# Fitting a nanobody around a glutamate on a Fic protein

A negatively charged glutamate sits on a helix in the middle of this site, flanked by the greasy side chains of a phenylalanine and a methionine. It belongs to our target, the putative adenosine monophosphate-protein transferase Fic from Virgibacillus. All structures and binding outcomes here are computed, and none is measured.

Target sequence: MKGETRFCQAQYIESNLNDLFRKLNREPVWETRDQAKKQLAFYKSELNMIHPFRGGTGRVSRLIIREAARNHRYNWDFGRIDSALYTKTMIRSVIDVSSLQSLFHQTLTTCH

Starting nanobody: EVQLVESGGGLVQAGGSLRLSCVASGITDDNFNMAWYRQPPGNERDWVATIRFLGTFYADSVKGRFTVSRDNAKNTLYLQMNSLEPEDTATYYCWDQINGIWGQGTLVTVSS

The two are predicted to dock like this:
């Protein structure tokens, strides 16, 4: 009973993650900071929609996003972000990612 | 560069249906996030519907009556509007959430 329910949810979560990671792995080089913040906001908001990352479990998605940024030669300094602002931003990102793009704008740096 | 052109607006009687289109140029990726907003006469722009990589979302006022969809081969976002009411009268805007680009709008007028 619980195992079957947990398996179905895990299967949907895994499929969504696989689709999203496949897209991320096909990403071209992000040539500009503006492109990087747009794409990172897209991926962060989509990860937030996957059930285990929604709400209070955002730590895993932040680690994934930090690694994605580093793969494209950007550092993401999440430690500077106010917790309440982060939560509000992620809730709004369901329908409007512009606040999340601004958050990345303020917290991304290039690795030159 | 992304450009958005809406069409399909017009005059329709209450209870009728209308299908709006938004053609996007400069996007070939089937994973961009798009939304419909509307601005009733003399009012602020209100969110209507969002289509994302992992799902669709609707404002409570249109849920069950409106359907957002996307044809990636044509780079076109649709809004199917059924059971239209006079309160749906507005200029409808297509919005590229990732790039922050608005269309110029298409007017929908619902008469009683």
């Amino acid at each position: 009973m619980k195992g079957e329910t947990r398996f179905c949810q895990a299967q949907y979560i895994e499929s969504n993650l696989n689709d999203l990671f496949r897209k991320l792995n096909r990403e071209p080089v992000w040539e500009t900071r503006d492109q990087a913040k747009k794409q990172l906001a897209f991926y962060k908001s989509e990860l937030n929609m996957i059930h285990p990352f929604r709400g209070g479990t955002g730590r895993v998605s932040r680690l994934i996003i930090r690694e994605a940024a580093r793969n494209h030669r950007y550092n993401w300094d999440f430690g500077r972000i106010d917790s309440a602002l982060y939560t509000k931003t992620m809730i709004r990102s369901v329908i409007d990612v512009s606040s999340l793009q601004s958050l990345f704008h303020q917290t991304l740096t290039t690795c030159h | 560069e992304v450009q958005l052109v809406e069409s399909g607006g017009g005059l329709v009687q209450a209870g009728g249906s209308l299908r709006l289109s938004c053609v996007a140029s400069g996007i070939t990726d089937d994973n961009f996030n798009m939304a419909w907003y509307r601005q009733p006469p003399g009012n602020e722009r209100d969110w209507v519907a969002t289509i994302r990589f992992l799902g669709t979302f609707y404002a409570d006022s249109v849920k069950g009556r409106f359907t957002v969809s996307r044809d990636n081969a044509k780079n076109t976002l649709y809004l199917q509007m059924n059971s239209l009411e006079p309160e749906d009268t507005a200029t409808y805007y297509c919005w590229d959430q990732i790039n922050g680009i608005w269309g110029q709008g298409t007017l929908v007028t619902v008469s009683s």

Numbering is sequential along each chain, with no antibody scheme. The glutamate is the target's Glu46, initially met by the binder's CDR2 loop, with CDR1 and CDR3 alongside. Each mutant is made from, and compared with, the baseline, meaning the best design so far.

## 1. Is the interaction likely to be reinforced by F53Y?

No, it is likely left as is. In CDR2, phenylalanine and tyrosine both rest against the target's Asp19, Leu20, Lys23, Phe42 and Glu46. The added hydroxyl finds no partner, and Phe53 stays.

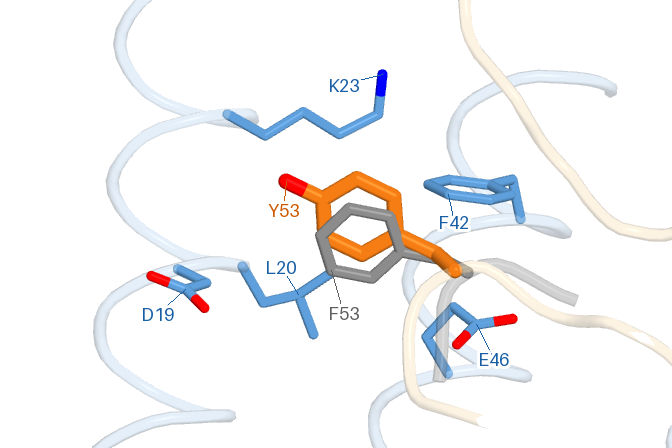
F53Y beside the target's Asp19, Leu20, Lys23, Phe42 and Glu46, with the old side chain gray, the new one orange and target residues blue. In every panel, a dashed line is a polar contact in that particular model; some don't hold up in repeat predictions, and the text doesn't count them.

## 2. Does N33V make a better binder than the baseline?

Yes, it is predicted to bind better. This CDR1 position trades contact with the target's Phe42 for Val97, plausibly a good match for a nonpolar valine. The binder's Thr50 also gains a hydrogen bond to the backbone of target Ile95, although its Arg52 loses some contacts. N33V joins the baseline.

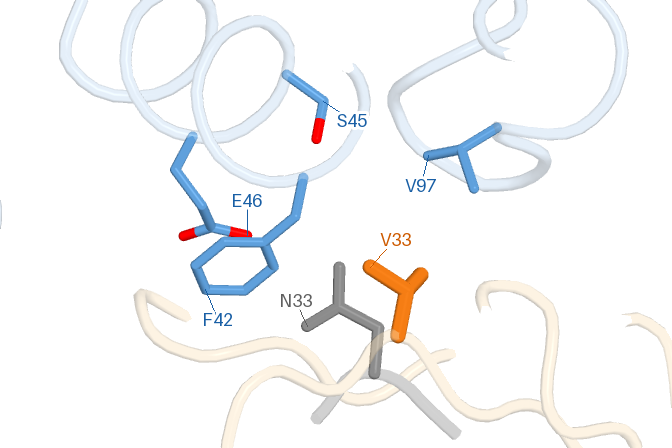
N33V with the target's Phe42 and Val97.

## 3. Does D30N+L54F help or harm binding?

It harms predicted binding. In CDR1, Asp30 gives up a salt bridge with the target's Lys23, and its replacement hydrogen-bonds to Gln39. In CDR2, Phe54 reaches target Leu20 but loses the leucine's contacts with Glu46. Either mutation could be responsible, and neither is kept.

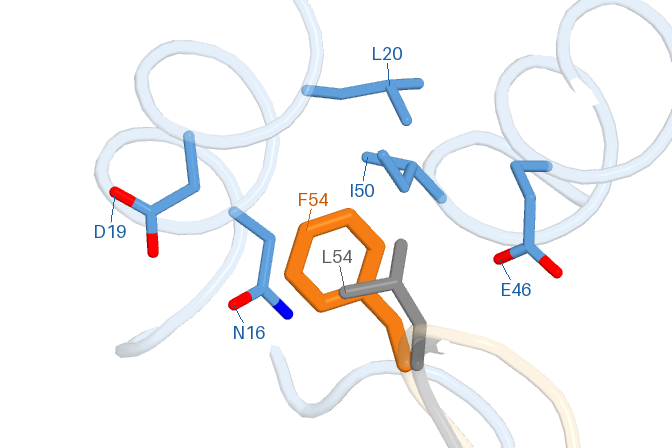
L54F with the target's Asn16, Leu20, Glu46 and Ile50.

## 4. Does F32Q+F53Y improve complementarity?

No, computed binding is about unchanged. Position 32 in CDR1 only grazes the target's Phe42 before and after. Tyr53 leaves target Asp19 and gains a backbone hydrogen bond to Glu46, while the binder's Asp30 loses its salt bridge. These shifts may cancel, and the baseline stands.

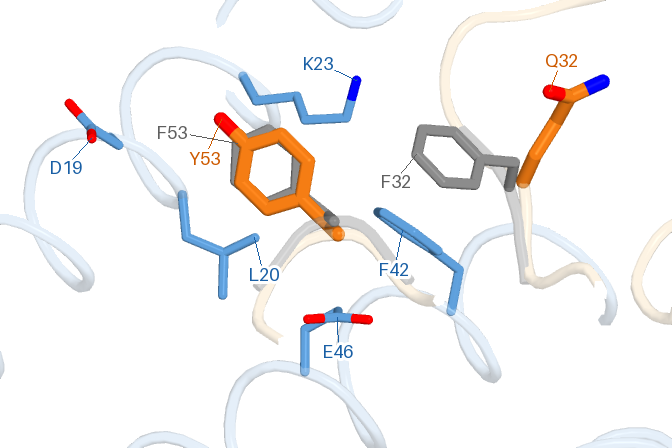
F32Q+F53Y with the target's Asp19, Lys23, Phe42 and Glu46.

## 5. Is this binder improved by D30N?

It appears not; predicted binding worsens. Asparagine still hydrogen-bonds to the target's Lys23, but lacks aspartate's attracting charge, and the binder's Val33 slips off target Val97. The charge probably matters, and its loss could account for mutant 3 as well. Asp30 stays.

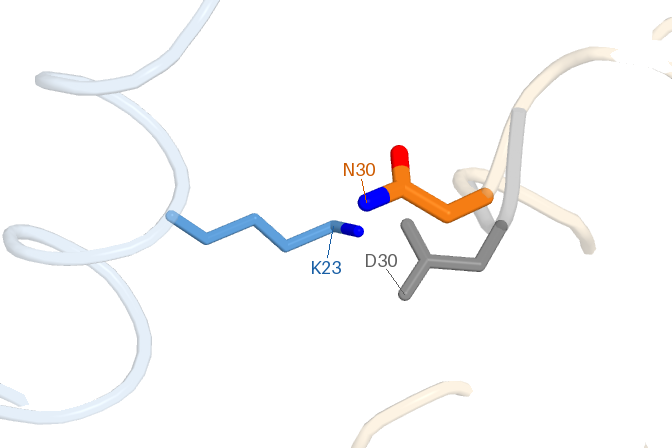
D30N with the target's Lys23.

## 6. Is the interaction likely to be reinforced by F53W+G100N?

Yes, it is likely reinforced. Trp53 lies against the target's Asp19, Leu20, Lys23 and Phe42, though no longer Glu46. Position 100 in CDR3 has no lasting target contact either way. The broader ring may cover this patch better, but neither mutation is tested alone. Both enter the baseline.

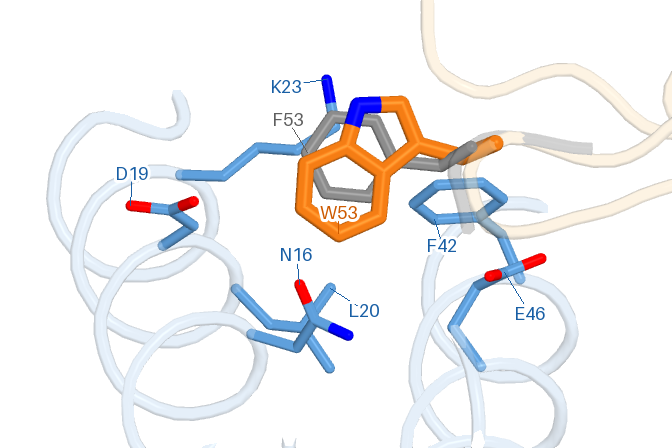
F53W with the target's Asp19, Leu20, Lys23 and Phe42.

## 7. Does N31S+R52L make a better binder than the baseline?

No, it is predicted to bind worse. In CDR2, Arg52 forms a salt bridge with the target's Glu46 and hydrogen-bonds to Ser45 and the backbone of Ser93 and Val94. Leucine offers only nonpolar contact. In CDR1, Ser31 also loses the asparagine's hydrogen bond to target Glu27. Both losses may contribute, and the pair is dropped.

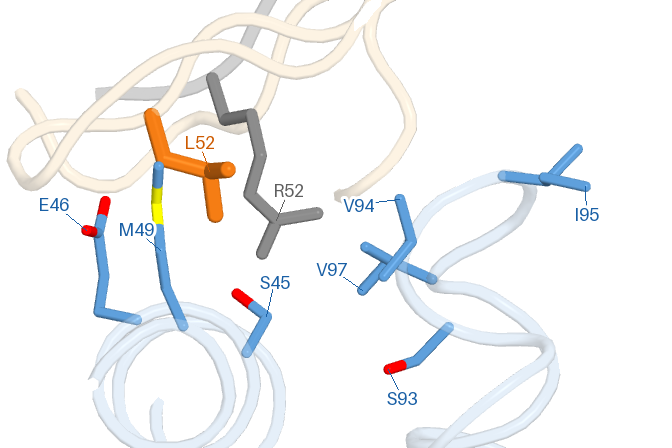
R52L with the target's Ser45, Glu46, Met49, Ser93 and Val94.

## 8. Does F57L+N99G help or harm binding?

It harms binding in the model. Phe57 in CDR2 leans on the target's Met49, Val94 and Ile95, whereas leucine just brushes the last two. In CDR3, glycine cannot reproduce Asn99's hydrogen bond to target Lys38. The effects cannot be separated, and neither mutation stays.

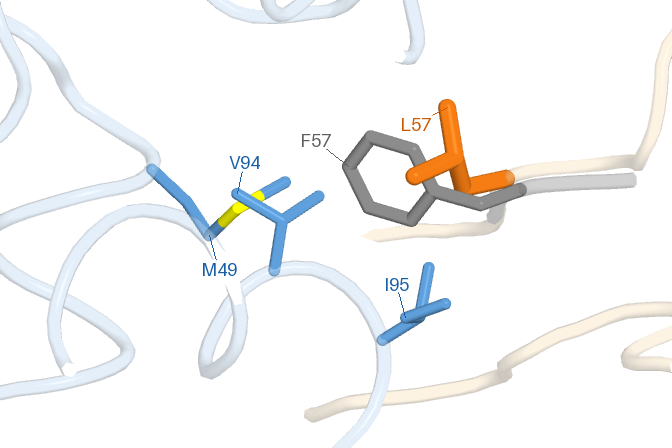
F57L with the target's Met49, Val94 and Ile95.

## 9. Does L54A+I98A improve complementarity?

No, predicted binding worsens sharply. Leu54 nestles against the target's Asn16, Glu46 and Ile50, and Ile98 in CDR3 against Lys38 and Phe42. The alanines keep their backbone hydrogen bonds but lose all that packing. Stripping both patches together probably explains the large drop, and the pair is discarded.

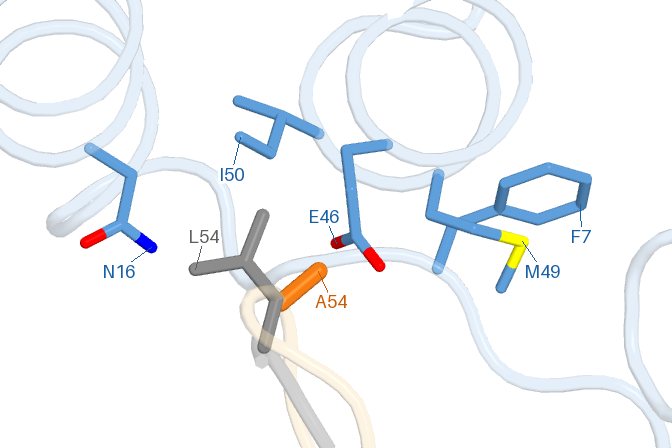
L54A with the target's Asn16, Glu46 and Ile50.

## 10. Is this binder improved by L54I?

It appears not; the prediction hardly changes. Isoleucine, the same size as leucine, preserves the contacts with the target's Asn16, Glu46 and Ile50. The binder's Thr50 lets go of target Ile95 without evident cost. Leu54 stays.

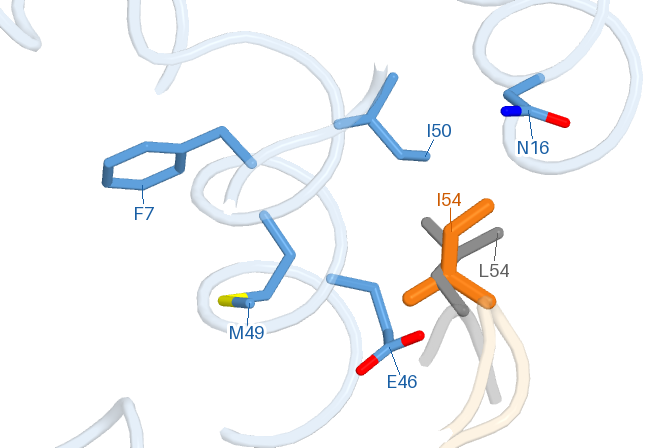
L54I with the target's Asn16, Glu46 and Ile50.

## 11. Is the interaction likely to be reinforced by R52F?

No, it is likely undermined. The ring touches the target's Phe7, Ser45, Glu46, Met49 and Val94, but arginine's salt bridge and hydrogen bonds vanish. As a lone mutation, it suggests that extra packing cannot replace that polar network. Arg52 stays.

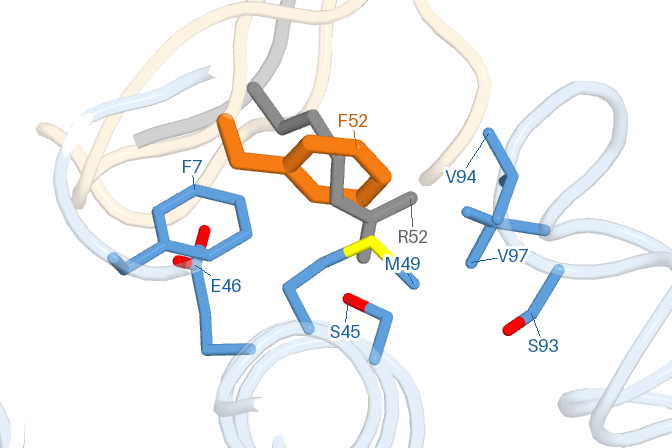
R52F with the target's Phe7, Ser45, Glu46, Met49 and Val94.

## 12. Does F32L+R52L make a better binder than the baseline?

No, its computed binding is worse. Position 32 still only skims the target's Phe42, while Leu52 touches Ser45, Glu46 and Met49 without arginine's polar bonds. The pattern echoes mutants 7 and 11, making the missing arginine the likelier cause. Neither mutation is kept.

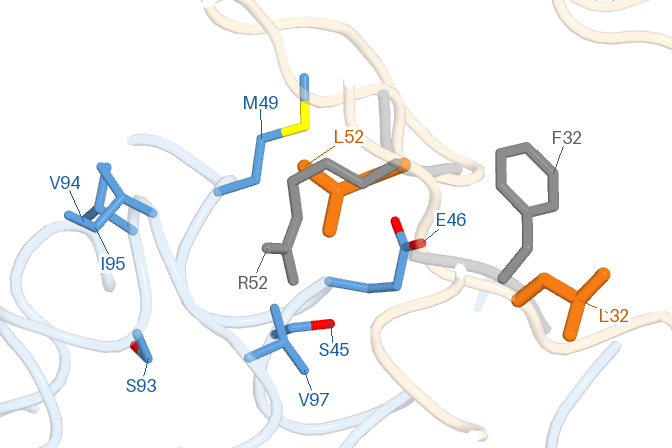
F32L+R52L with the target's Ser45, Glu46, Met49, Ser93 and Val94.

## 13. Does G55I help or harm binding?

It is expected to harm it. Gly55 in CDR2 has no stable target contact. Isoleucine reaches the target's Cys8 and Met49, but the binder's Thr50 and framework Trp47 both leave target Ile95. A branched side chain may distort a loop that relies on glycine's flexibility. Gly55 stays.

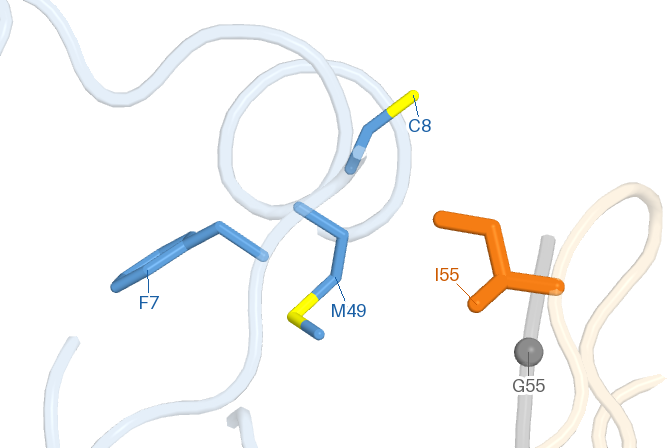
G55I with the target's Cys8 and Met49.

## 14. Does Y58K improve complementarity?

No, modelled binding is about the same. Neither side chain at this CDR2 position holds a contact with the target, so the new charge presumably has little to act on. Tyr58 remains.

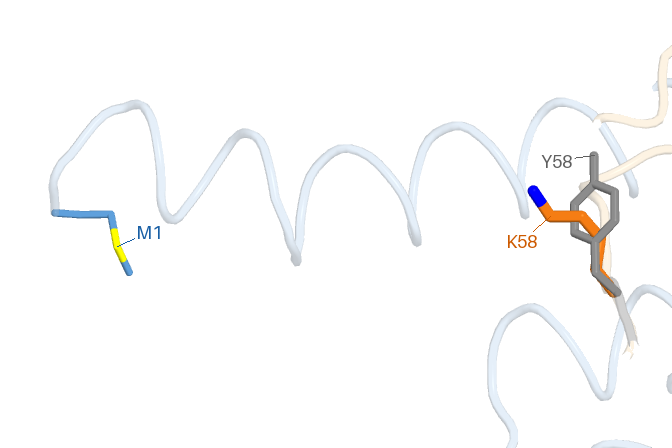
Y58K with the target's Met1.

## 15. Is this binder improved by V33L?

It appears not; predicted binding worsens. Leucine still meets the target's Val97, but the binder's Asn31 loses its hydrogen bond to target Glu27, and its Gln97 comes away from target Asp96. The longer side chain may nudge its neighbours out of place. Val33 stays.

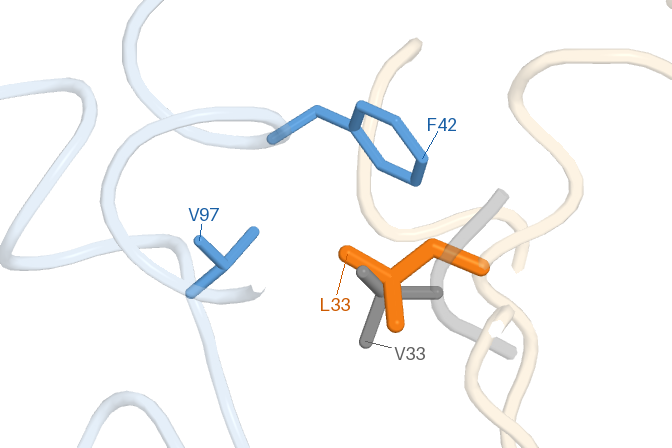
V33L with the target's Phe42 and Val97.

## 16. Is the interaction likely to be reinforced by N31Y?

No, it is likely weakened. Asn31 hydrogen-bonds to the target's Lys23, Glu27 and Gln39. Tyrosine lies against all of them but bonds only to Glu27. A small amide that both donates and accepts hydrogen bonds seems better suited here, so Asn31 stays.

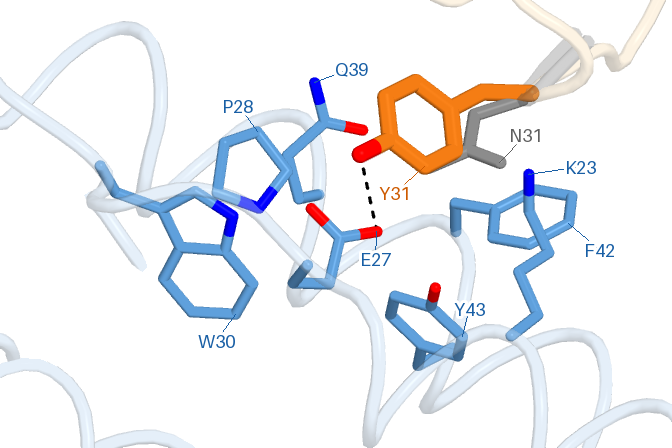
N31Y with the target's Lys23, Glu27, Gln39 and Phe42.

## 17. Does N31E make a better binder than the baseline?

No, it is predicted to bind far worse. Glutamate loses the asparagine's hydrogen bonds and brings a negative charge close to the target's Glu27. Repulsion probably explains why this costs more than tyrosine, and the mutation is dropped.

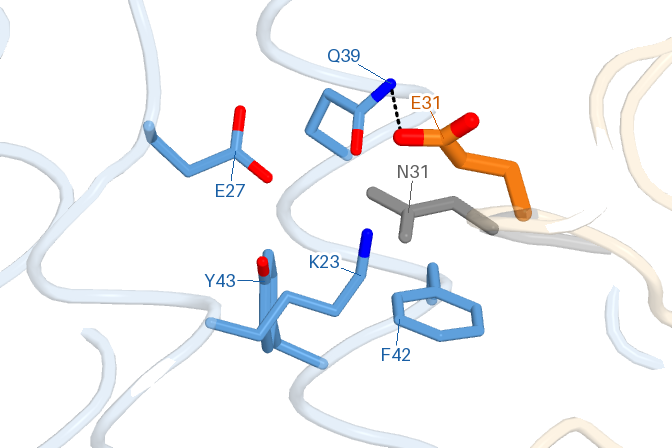
N31E with the target's Lys23, Glu27 and Gln39.

## 18. Does Q97H help or harm binding?

It harms computed binding. The binder's Gln97 in CDR3 hydrogen-bonds to the backbone of target Ile95 and Val97. Histidine swaps these for a bond to target Asp96, which the binder's Trp95 stops touching. The flexible amide probably fits this backbone better, and Gln97 stays.

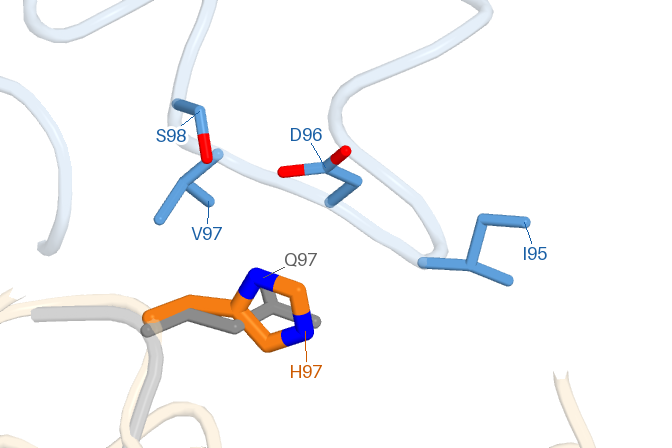
Q97H with the target's Ile95, Asp96 and Val97.

## 19. Does F57V improve complementarity?

Yes, predicted binding improves. Valine keeps contact with the target's Val94 and gives up Met49 and Ile95. Meanwhile, the binder's Arg52 settles against target Val94, and its Trp53 gains a backbone hydrogen bond to Glu46. A compact side chain may let CDR2 seat better. This casts suspicion on N99G in mutant 8, though leucine need not behave like valine. F57V is kept.

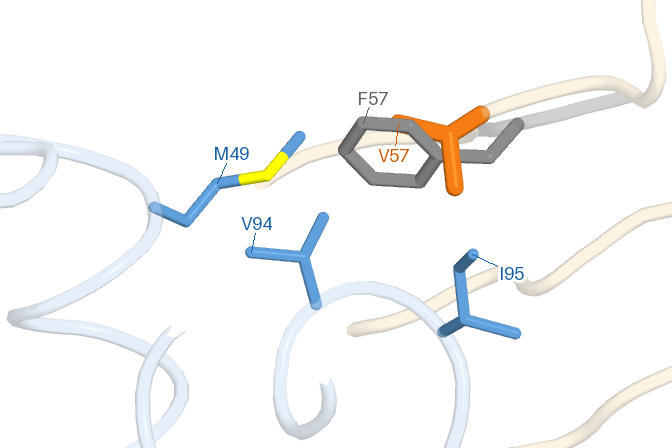
F57V with the target's Met49, Val94 and Ile95.

## What this target wants

The best design carries N33V+F53W+F57V+G100N. It is predicted to bind far better than the start, with a confidently modelled interface.

Final nanobody: EVQLVESGGGLVQAGGSLRLSCVASGITDDNFVMAWYRQPPGNERDWVATIRWLGTVYADSVKGRFTVSRDNAKNTLYLQMNSLEPEDTATYYCWDQINNIWGQGTLVTVSS

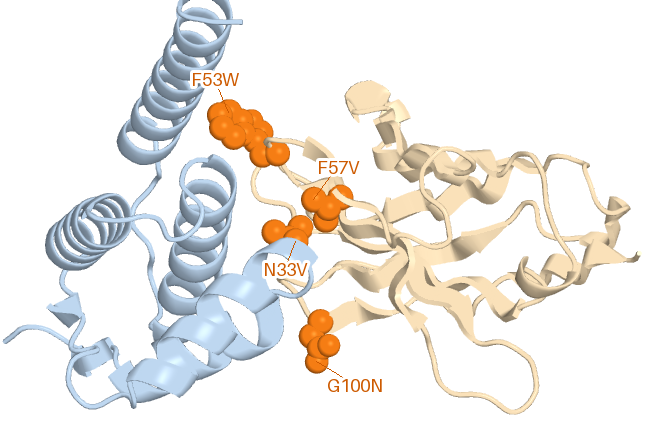
The final complex, with the target pale blue, the binder pale orange and side chains that differ from the start as orange spheres.

The predictions favor precise polar pairing. The binder's Arg52 meets target Glu46 and nearby backbone, and its Asp30 meets target Lys23. Amides suit binder positions 31, facing Lys23, Glu27 and Gln39, and 97, facing the backbone around Asp96.

Around these, they favor nonpolar side chains sized to fit. That means valine at binder positions 33 and 57, against target Val97 and Val94, an aromatic at 53, perhaps best as tryptophan, and leucine or isoleucine at 54. Ile98 and Asn99 look worth keeping, though each is changed only in combination.

They disfavor a hydrophobic replacement for the binder's Arg52, added bulk at positions 31, 33 or 55, and trimming 54 and 98 together to alanine. Above all at position 31, they warn against a negative charge beside the target's Glu27.